Q: Which surface of the target does this nanobody cover? The target is a putative DNA-binding pseudobarrel domain-containing protein from Helianthus annuus, possibly a single domain of it.

Target sequence: MNLLRTQEPVVAPIDVVEEPAIDEQQDGRVYNFVRMASKDLRLPDNVSRIAKLDSDLKPMTVRLLHLTEQEEFTNRTRREKRGEGFRYALCKWSRFMKRARINEGDTVHFSFDETHQVLNVELVVPHKRSTD

Starting nanobody: QVQLVESGGGMVQPGGSLRLSCAASGFPFSLQPMSWVRRAPGKGPEWVSTIFVYAGRTSYADSVKGRFTISRDNAKNTLYLQMNSLKPEDTALYYCATGPLNLEGGGGHWGQGTQVTVSS

This is the structural model for those sequences.
Amino acid sequence: MNLLRTQEPVVAPIDVVEEPAIDEQQDGRVYNFVRMASKDLRLPDNVSRIAKLDSDLKPMTVRLLHLTEQEEFTNRTRREKRGEGFRYALCKWSRFMKRARINEGDTVHFSFDETHQVLNVELVVPHKRSTD
Amino acid sequence: QVQLVESGGGMVQPGGSLRLSCAASGFPFSLQPMSWVRRAPGKGPEWVSTIFVYAGRTSYADSVKGRFTISRDNAKNTLYLQMNSLKPEDTALYYCATGPLNLEGGGGHWGQGTQVTVSS
Repeated sequence: MNLLRTQEPVVAPIDVVEEPAIDEQQDGRVYNFVRMASKDLRLPDNVSRIAKLDSDLKPMTVRLLHLTEQEEFTNRTRREKRGEGFRYALCKWSRFMKRARINEGDTVHFSFDETHQVLNVELVVPHKRSTD
Repeated sequence: QVQLVESGGGMVQPGGSLRLSCAASGFPFSLQPMSWVRRAPGKGPEWVSTIFVYAGRTSYADSVKGRFTISRDNAKNTLYLQMNSLKPEDTALYYCATGPLNLEGGGGHWGQGTQVTVSS
């Protein structure tokens, strides 16, 4: 049966956040996370909870701290089914990336400020170009 | 007008230490993430480290973790990089930077850089 596995480690139910590359952090009322930029920005579950995202199309303000002008935008969030629950993403993220000067493949550092209810883009580390 | 002036570079033997400084003016320094970027001879720019606005949180490139420490003094509008256990591969022109780090988008600001040379 499981002779080659003998005593498999207990596979306990794990509340896994599907963010495979980079860890989430919490510094008091600021919640940090990192993403490789793609056409979608899925919000970590802890950020969605702290932002009180509990229905489709709730607004989220994004501040561009990585730009000297520090512009702010407010977008809607969309609710997505994931198994028995929901996850949240920013609507029109790919269009937003153009305004924020973020290219696919860039590493983007975010923080969510719980007190002011703002998602900050704090740093964009450019990816290495294939021809470079 | 954003102005960034790096200093503290020089020649050092492998295993040595240097502390870089960057004097900043012309923007609200305490509200901006600040970065160090380096350019080795014949190579493109490489991100080294960033210090963020909140809680003094920091991030580092893998190649420098544990050896370099970024810090800032908001009262003096000054960014620092303490470099320990220096290796020949750390030889580069080191720039203080704010704003977008990619060159294609514009809006980013870099100083003239300070040279760090690690050789026996």

A: It covers a patch of strands and adjoining loops. The target's strands present hydrophobic Val30, Leu123 and Val125 alongside Asp27, His109 and Glu122, while its loops supply Leu65, Leu67, Thr68, Gln70 and Arg101. Numbering is sequential along each chain and follows no antibody scheme. Nothing here is measured in a lab: structures and outcomes alike come from a model's predictions of the interface. Each mutant is compared with the reference, the best design so far.

Q: What does Tyr54→Asn do in the binder's CDR2?

A: It ranks about level with the reference and is not kept. Tyrosine rests against the target's Val30, whereas asparagine only grazes Asp27, Val30 and Glu122. The ring seems dispensable in this pose.

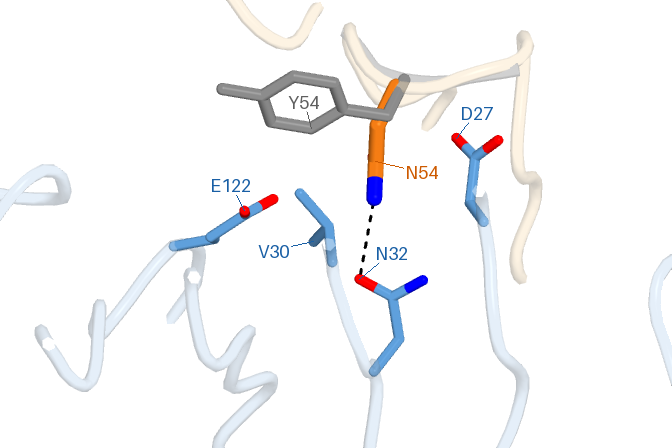
Tyr54→Asn, with the old side chain in gray, the new one in orange, and target residues Asp27, Val30, Asn32 and Glu122 in blue. Each close-up shows one of several predicted models, with close polar atoms joined by dashes; the discussion ignores those that don't recur across predictions.

Q: And Gly99→Asn, in CDR3?

A: Predicted affinity falls. The glycine just brushes the target's His66 and Thr68, and the mutant cannot be placed reliably. There may be little room for a side chain, or the loop may need glycine's backbone flexibility.

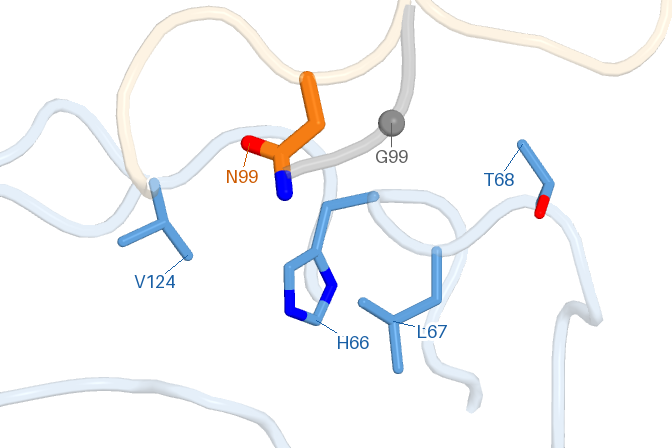
Gly99→Asn beside target residues His66, Leu67, Thr68 and Val124.

Q: How does Tyr54→Gly fare?

A: It ranks lower. The side chain that meets the target's Val30 is gone, and no dependable pose emerges. Since asparagine is tolerated, losing the ring is probably not the whole cause; glycine may leave CDR2 too flexible.

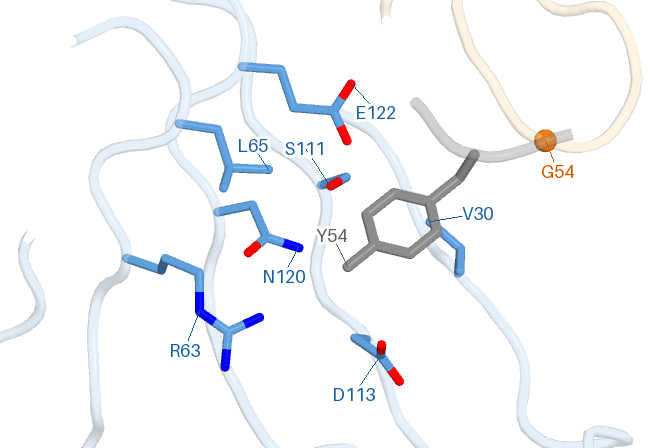
Tyr54→Gly with target residues including Val30, Arg63, Leu65 and Asp113.

Q: What about Ser35→Val, in CDR1?

A: This mutant ranks lower. Serine makes only glancing contact with the target's Leu123, and the valine version has no trustworthy pose, so contacts explain little. A branched, nonpolar side chain may fit poorly where a small polar one sits.

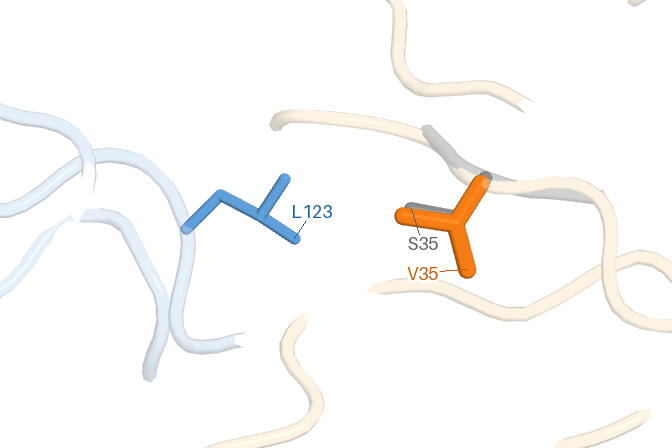
Ser35→Val next to the target's Leu123.

Q: What happens with Arg57→Tyr, in CDR2?

A: Predicted affinity falls. Arginine lies against the target's Asn32, hydrogen bonds to it and forms a salt bridge with Glu122. The mutant's placement is uncertain, but neutral tyrosine cannot supply that charge pairing, which plausibly accounts for the drop.

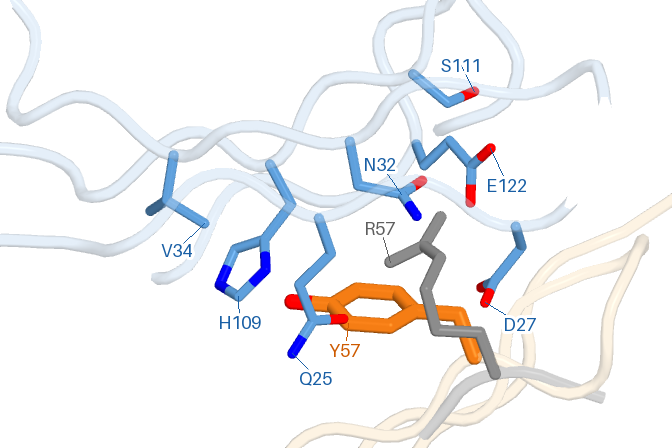
Arg57→Tyr among target residues including Gln25, Asp27, Asn32 and Glu122.

Q: And Leu31→Tyr, in CDR1?

A: The ranking hardly moves, so leucine stays. Both residues hydrogen bond to the target's Gln70 through the backbone, an interaction that needs no particular side chain.

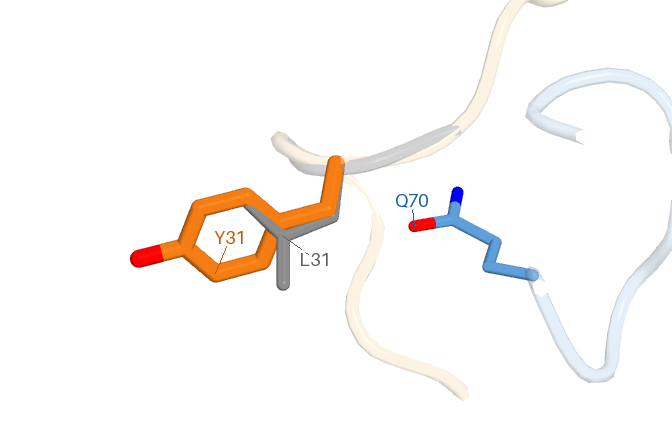
Leu31→Tyr beside the target's Gln70.

Q: What does Phe52→Tyr do in CDR2?

A: It ranks below the reference. Phenylalanine sits against the target's His109, Glu122 and Leu123, while the mutant finds no convincing pose. Tyrosine adds only a hydroxyl, so perhaps the tip of the rigid ring has no space or partner for one.

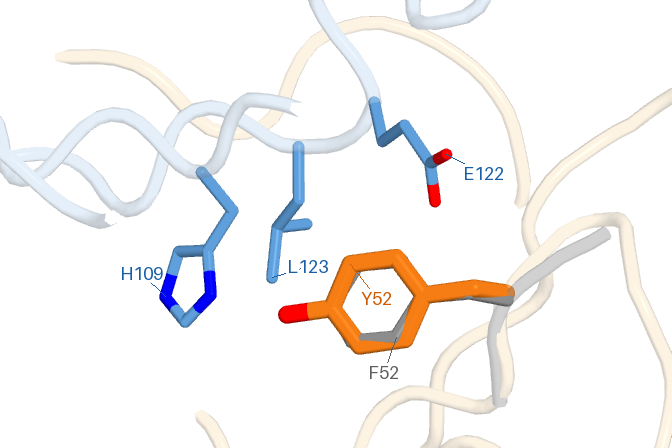
Phe52→Tyr with target residues His109, Glu122 and Leu123.

Q: How about Pro33→Leu, in CDR1?

A: Predicted affinity falls. Proline nestles against the target's Leu65 and Glu122, and with leucine the binder's position is unclear. The compact ring may both fit this spot and hold the loop in shape, which a larger, more mobile side chain would do less well.

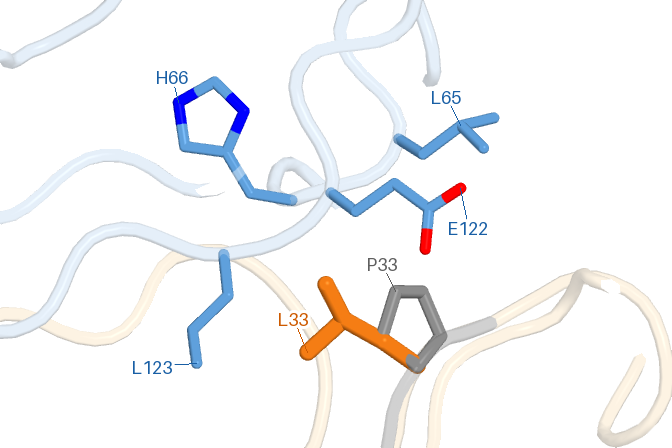
Pro33→Leu near target residues Leu65, His66, Glu122 and Leu123.

Q: What comes of Leu31→Phe?

A: Predicted affinity is essentially unchanged, and the starting design remains the reference. The backbone hydrogen bond to the target's Gln70 persists. With leucine, tyrosine and phenylalanine ranking alike, this position appears to contribute mainly through its backbone.

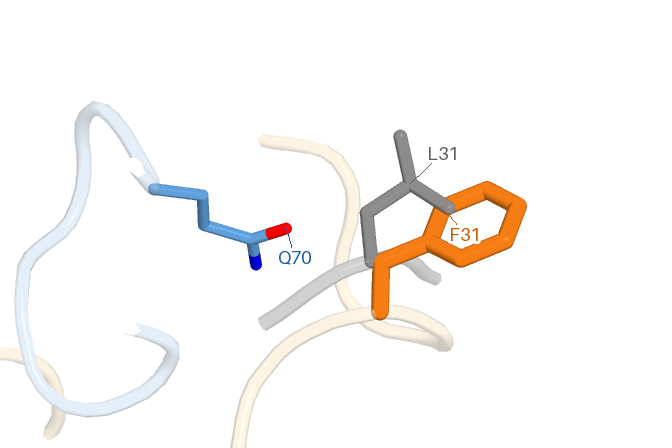
Leu31→Phe beside the target's Gln70.

Q: And its neighbour, Gln32→His?

A: This mutant ranks higher and becomes the reference. Glutamine only skims the target's Leu65, Leu67, Thr68 and Gln70. In a shifted pose, histidine presses against Thr68 and Gln70 and hydrogen bonds to the latter. A flat ring with polar nitrogens probably suits this loop by offering packing surface and a bonding partner together.

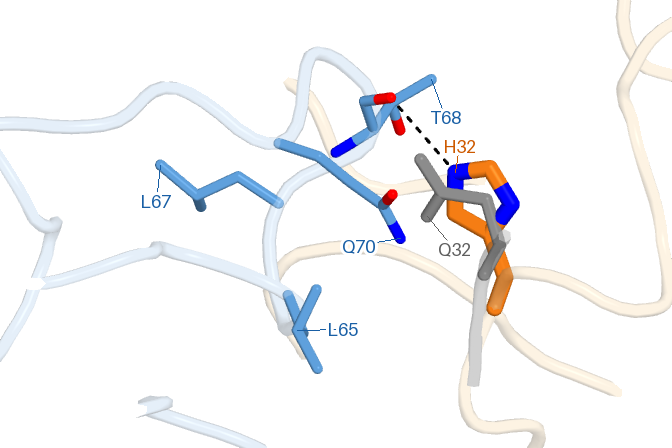
Gln32→His with target residues Leu65, Leu67, Thr68 and Gln70.

Q: With His32 in place, what does Thr50→Asn do in CDR2?

A: It ranks lower, so threonine stays. Either residue touches the target's Leu123, but the pose moves and the binder's Glu104 loses its salt bridge with the target's Arg129. Asparagine, lacking threonine's methyl group, may sit less comfortably on leucine, with part of the cost paid elsewhere in the interface.

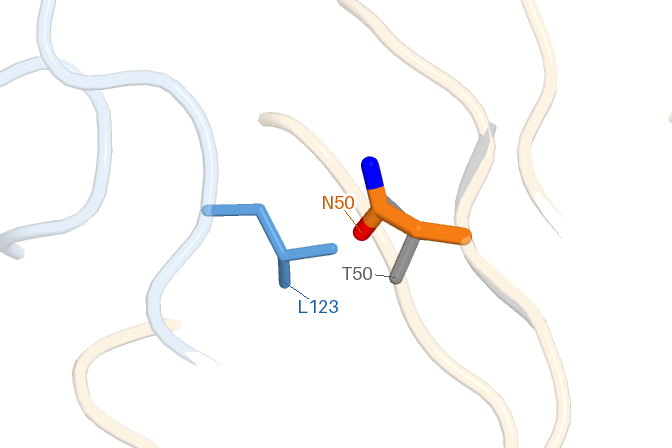
Thr50→Asn next to the target's Leu123.

Q: What about Phe52→Lys?

A: Predicted affinity rises, and Lys52 joins His32 in the reference. Lysine keeps the contacts with the target's His109 and Glu122 and adds a hydrogen bond to that histidine. The pose shifts, and neither position 52 nor the binder's Trp47 now packs against the target's Leu123. A flexible chain with a positive tip, near an acidic glutamate, seems to outweigh that lost hydrophobic contact.

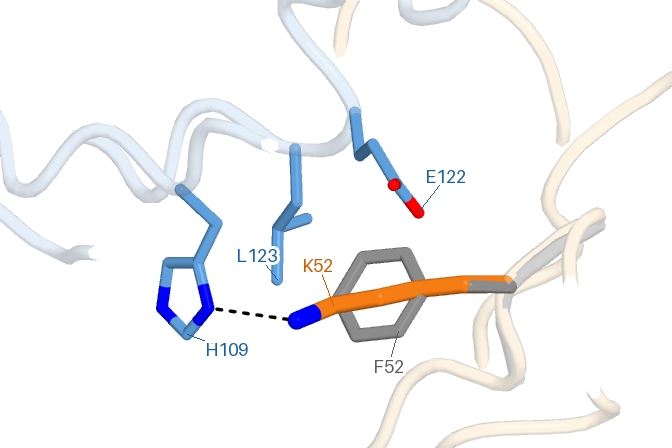
Phe52→Lys with target residues His109, Glu122 and Leu123.

Q: How does Tyr54→Trp fare on that background?

A: It ranks far lower and is dropped. In the current reference, the tyrosine lies against the target's Leu65 and Asn120; with tryptophan, no reliable pose is found. The double ring may simply be too big. Taken with asparagine and glycine, this suggests the position needs a side chain but limits its bulk.

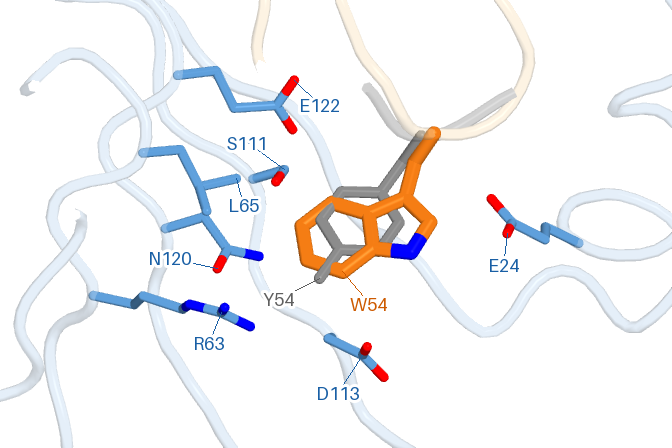
Tyr54→Trp among target residues including Arg63, Leu65, Asp113 and Asn120.

Q: And Ala55→Tyr, also in CDR2?

A: Predicted affinity rises, so this replacement is carried forward with His32 and Lys52. Alanine has no consistent contact, whereas tyrosine covers the target's Asp27 and Val30 and hydrogen bonds to the Asp27 backbone. As the pose adjusts, the binder's Trp47 regains the target's Leu123, and the binder's Arg57 meets and hydrogen bonds to the target's Gln25. The gain may reflect both tyrosine's longer reach and these indirect changes.

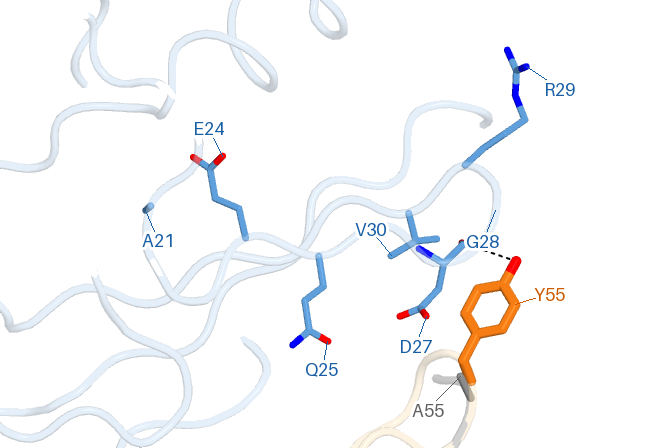
Ala55→Tyr with target residues including Gln25, Asp27, Gly28 and Val30.

Q: What happens with Lys52→Leu?

A: Predicted affinity falls sharply, and lysine stays. Leucine still touches the target's Glu122 but loses both the packing and the hydrogen bond with the target's His109. The pose moves, costing the binder's Val53 its contact with the target's Leu65 and its backbone hydrogen bond to Glu122. Leucine is probably too short to reach the histidine, and it has no polar tip to bond with it.

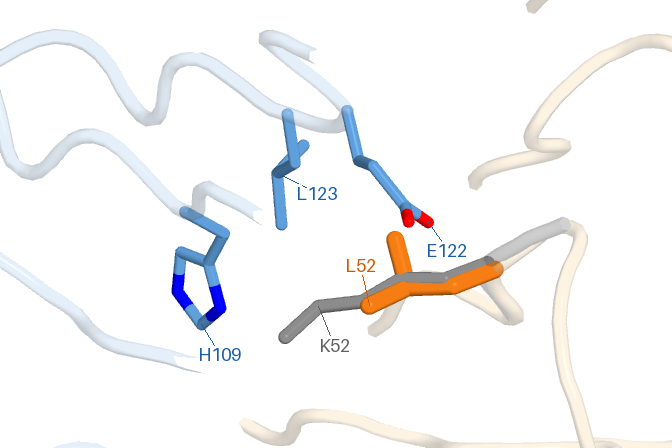
Lys52→Leu with target residues His109, Glu122 and Leu123.

Q: And His32→Leu?

A: The mutant ranks lower, so histidine is retained. Leucine leans on the target's Gln70 but gives up the hydrogen bond and the contact with Thr68. In the altered pose, the binder's Val53 also leaves the target's Leu65. Since glutamine and leucine both trail histidine, neither polarity nor bulk alone appears sufficient.

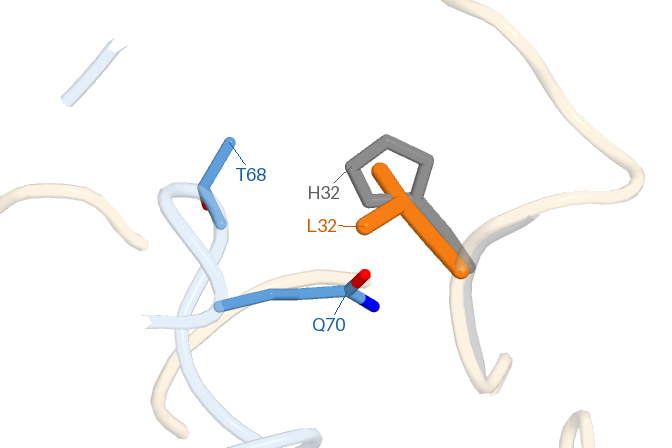
His32→Leu beside target residues Thr68 and Gln70.

Q: Which design ranks highest overall?

A: The one carrying Gln32→His + Phe52→Lys + Ala55→Tyr. It ranks far higher than the start, and its interface is predicted with confidence.

Final nanobody: QVQLVESGGGMVQPGGSLRLSCAASGFPFSLHPMSWVRRAPGKGPEWVSTIKVYYGRTSYADSVKGRFTISRDNAKNTLYLQMNSLKPEDTALYYCATGPLNLEGGGGHWGQGTQVTVSS

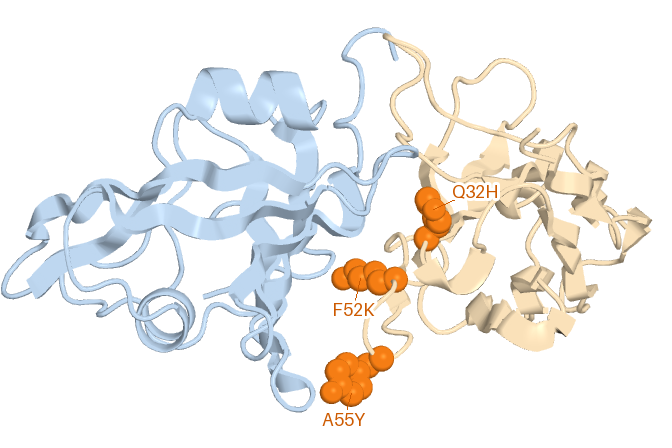
The whole final complex, with the target in pale blue, the binder in pale orange, and the side chains from Gln32→His + Phe52→Lys + Ala55→Tyr as orange spheres.

Q: So what does this target want from a binder?

A: The predictions favor side chains that pack and hydrogen bond at once: histidine at binder position 32 for the target's Thr68 and Gln70, lysine at 52 for its His109 and Glu122, and tyrosine at 55 for its Asp27 and Val30. They also favor arginine at 57, whose acidic partner on the target is Glu122 at the start and Asp27 in the final design. The binder's Tyr54 ends up hydrogen bonded to the target's Arg63 and Asp113, although asparagine serves about as well in the starting design.

Around these, the binder's Pro33 and Val53 cover the target's Leu65, its Trp47 and Thr50 cover Leu123, and CDR3 reaches the target's Leu67, Arg101 and Arg129. Binder position 31 accepts either aromatic residue tried, without benefit.

In the binder, the predictions argue against enlarging Gly99, or putting leucine at 33, valine at 35 or asparagine at 50. They also disfavor both extremes of size at 54, tyrosine at 52 or 57, and leucine in place of the hydrogen-bonding side chains at 32 and 52.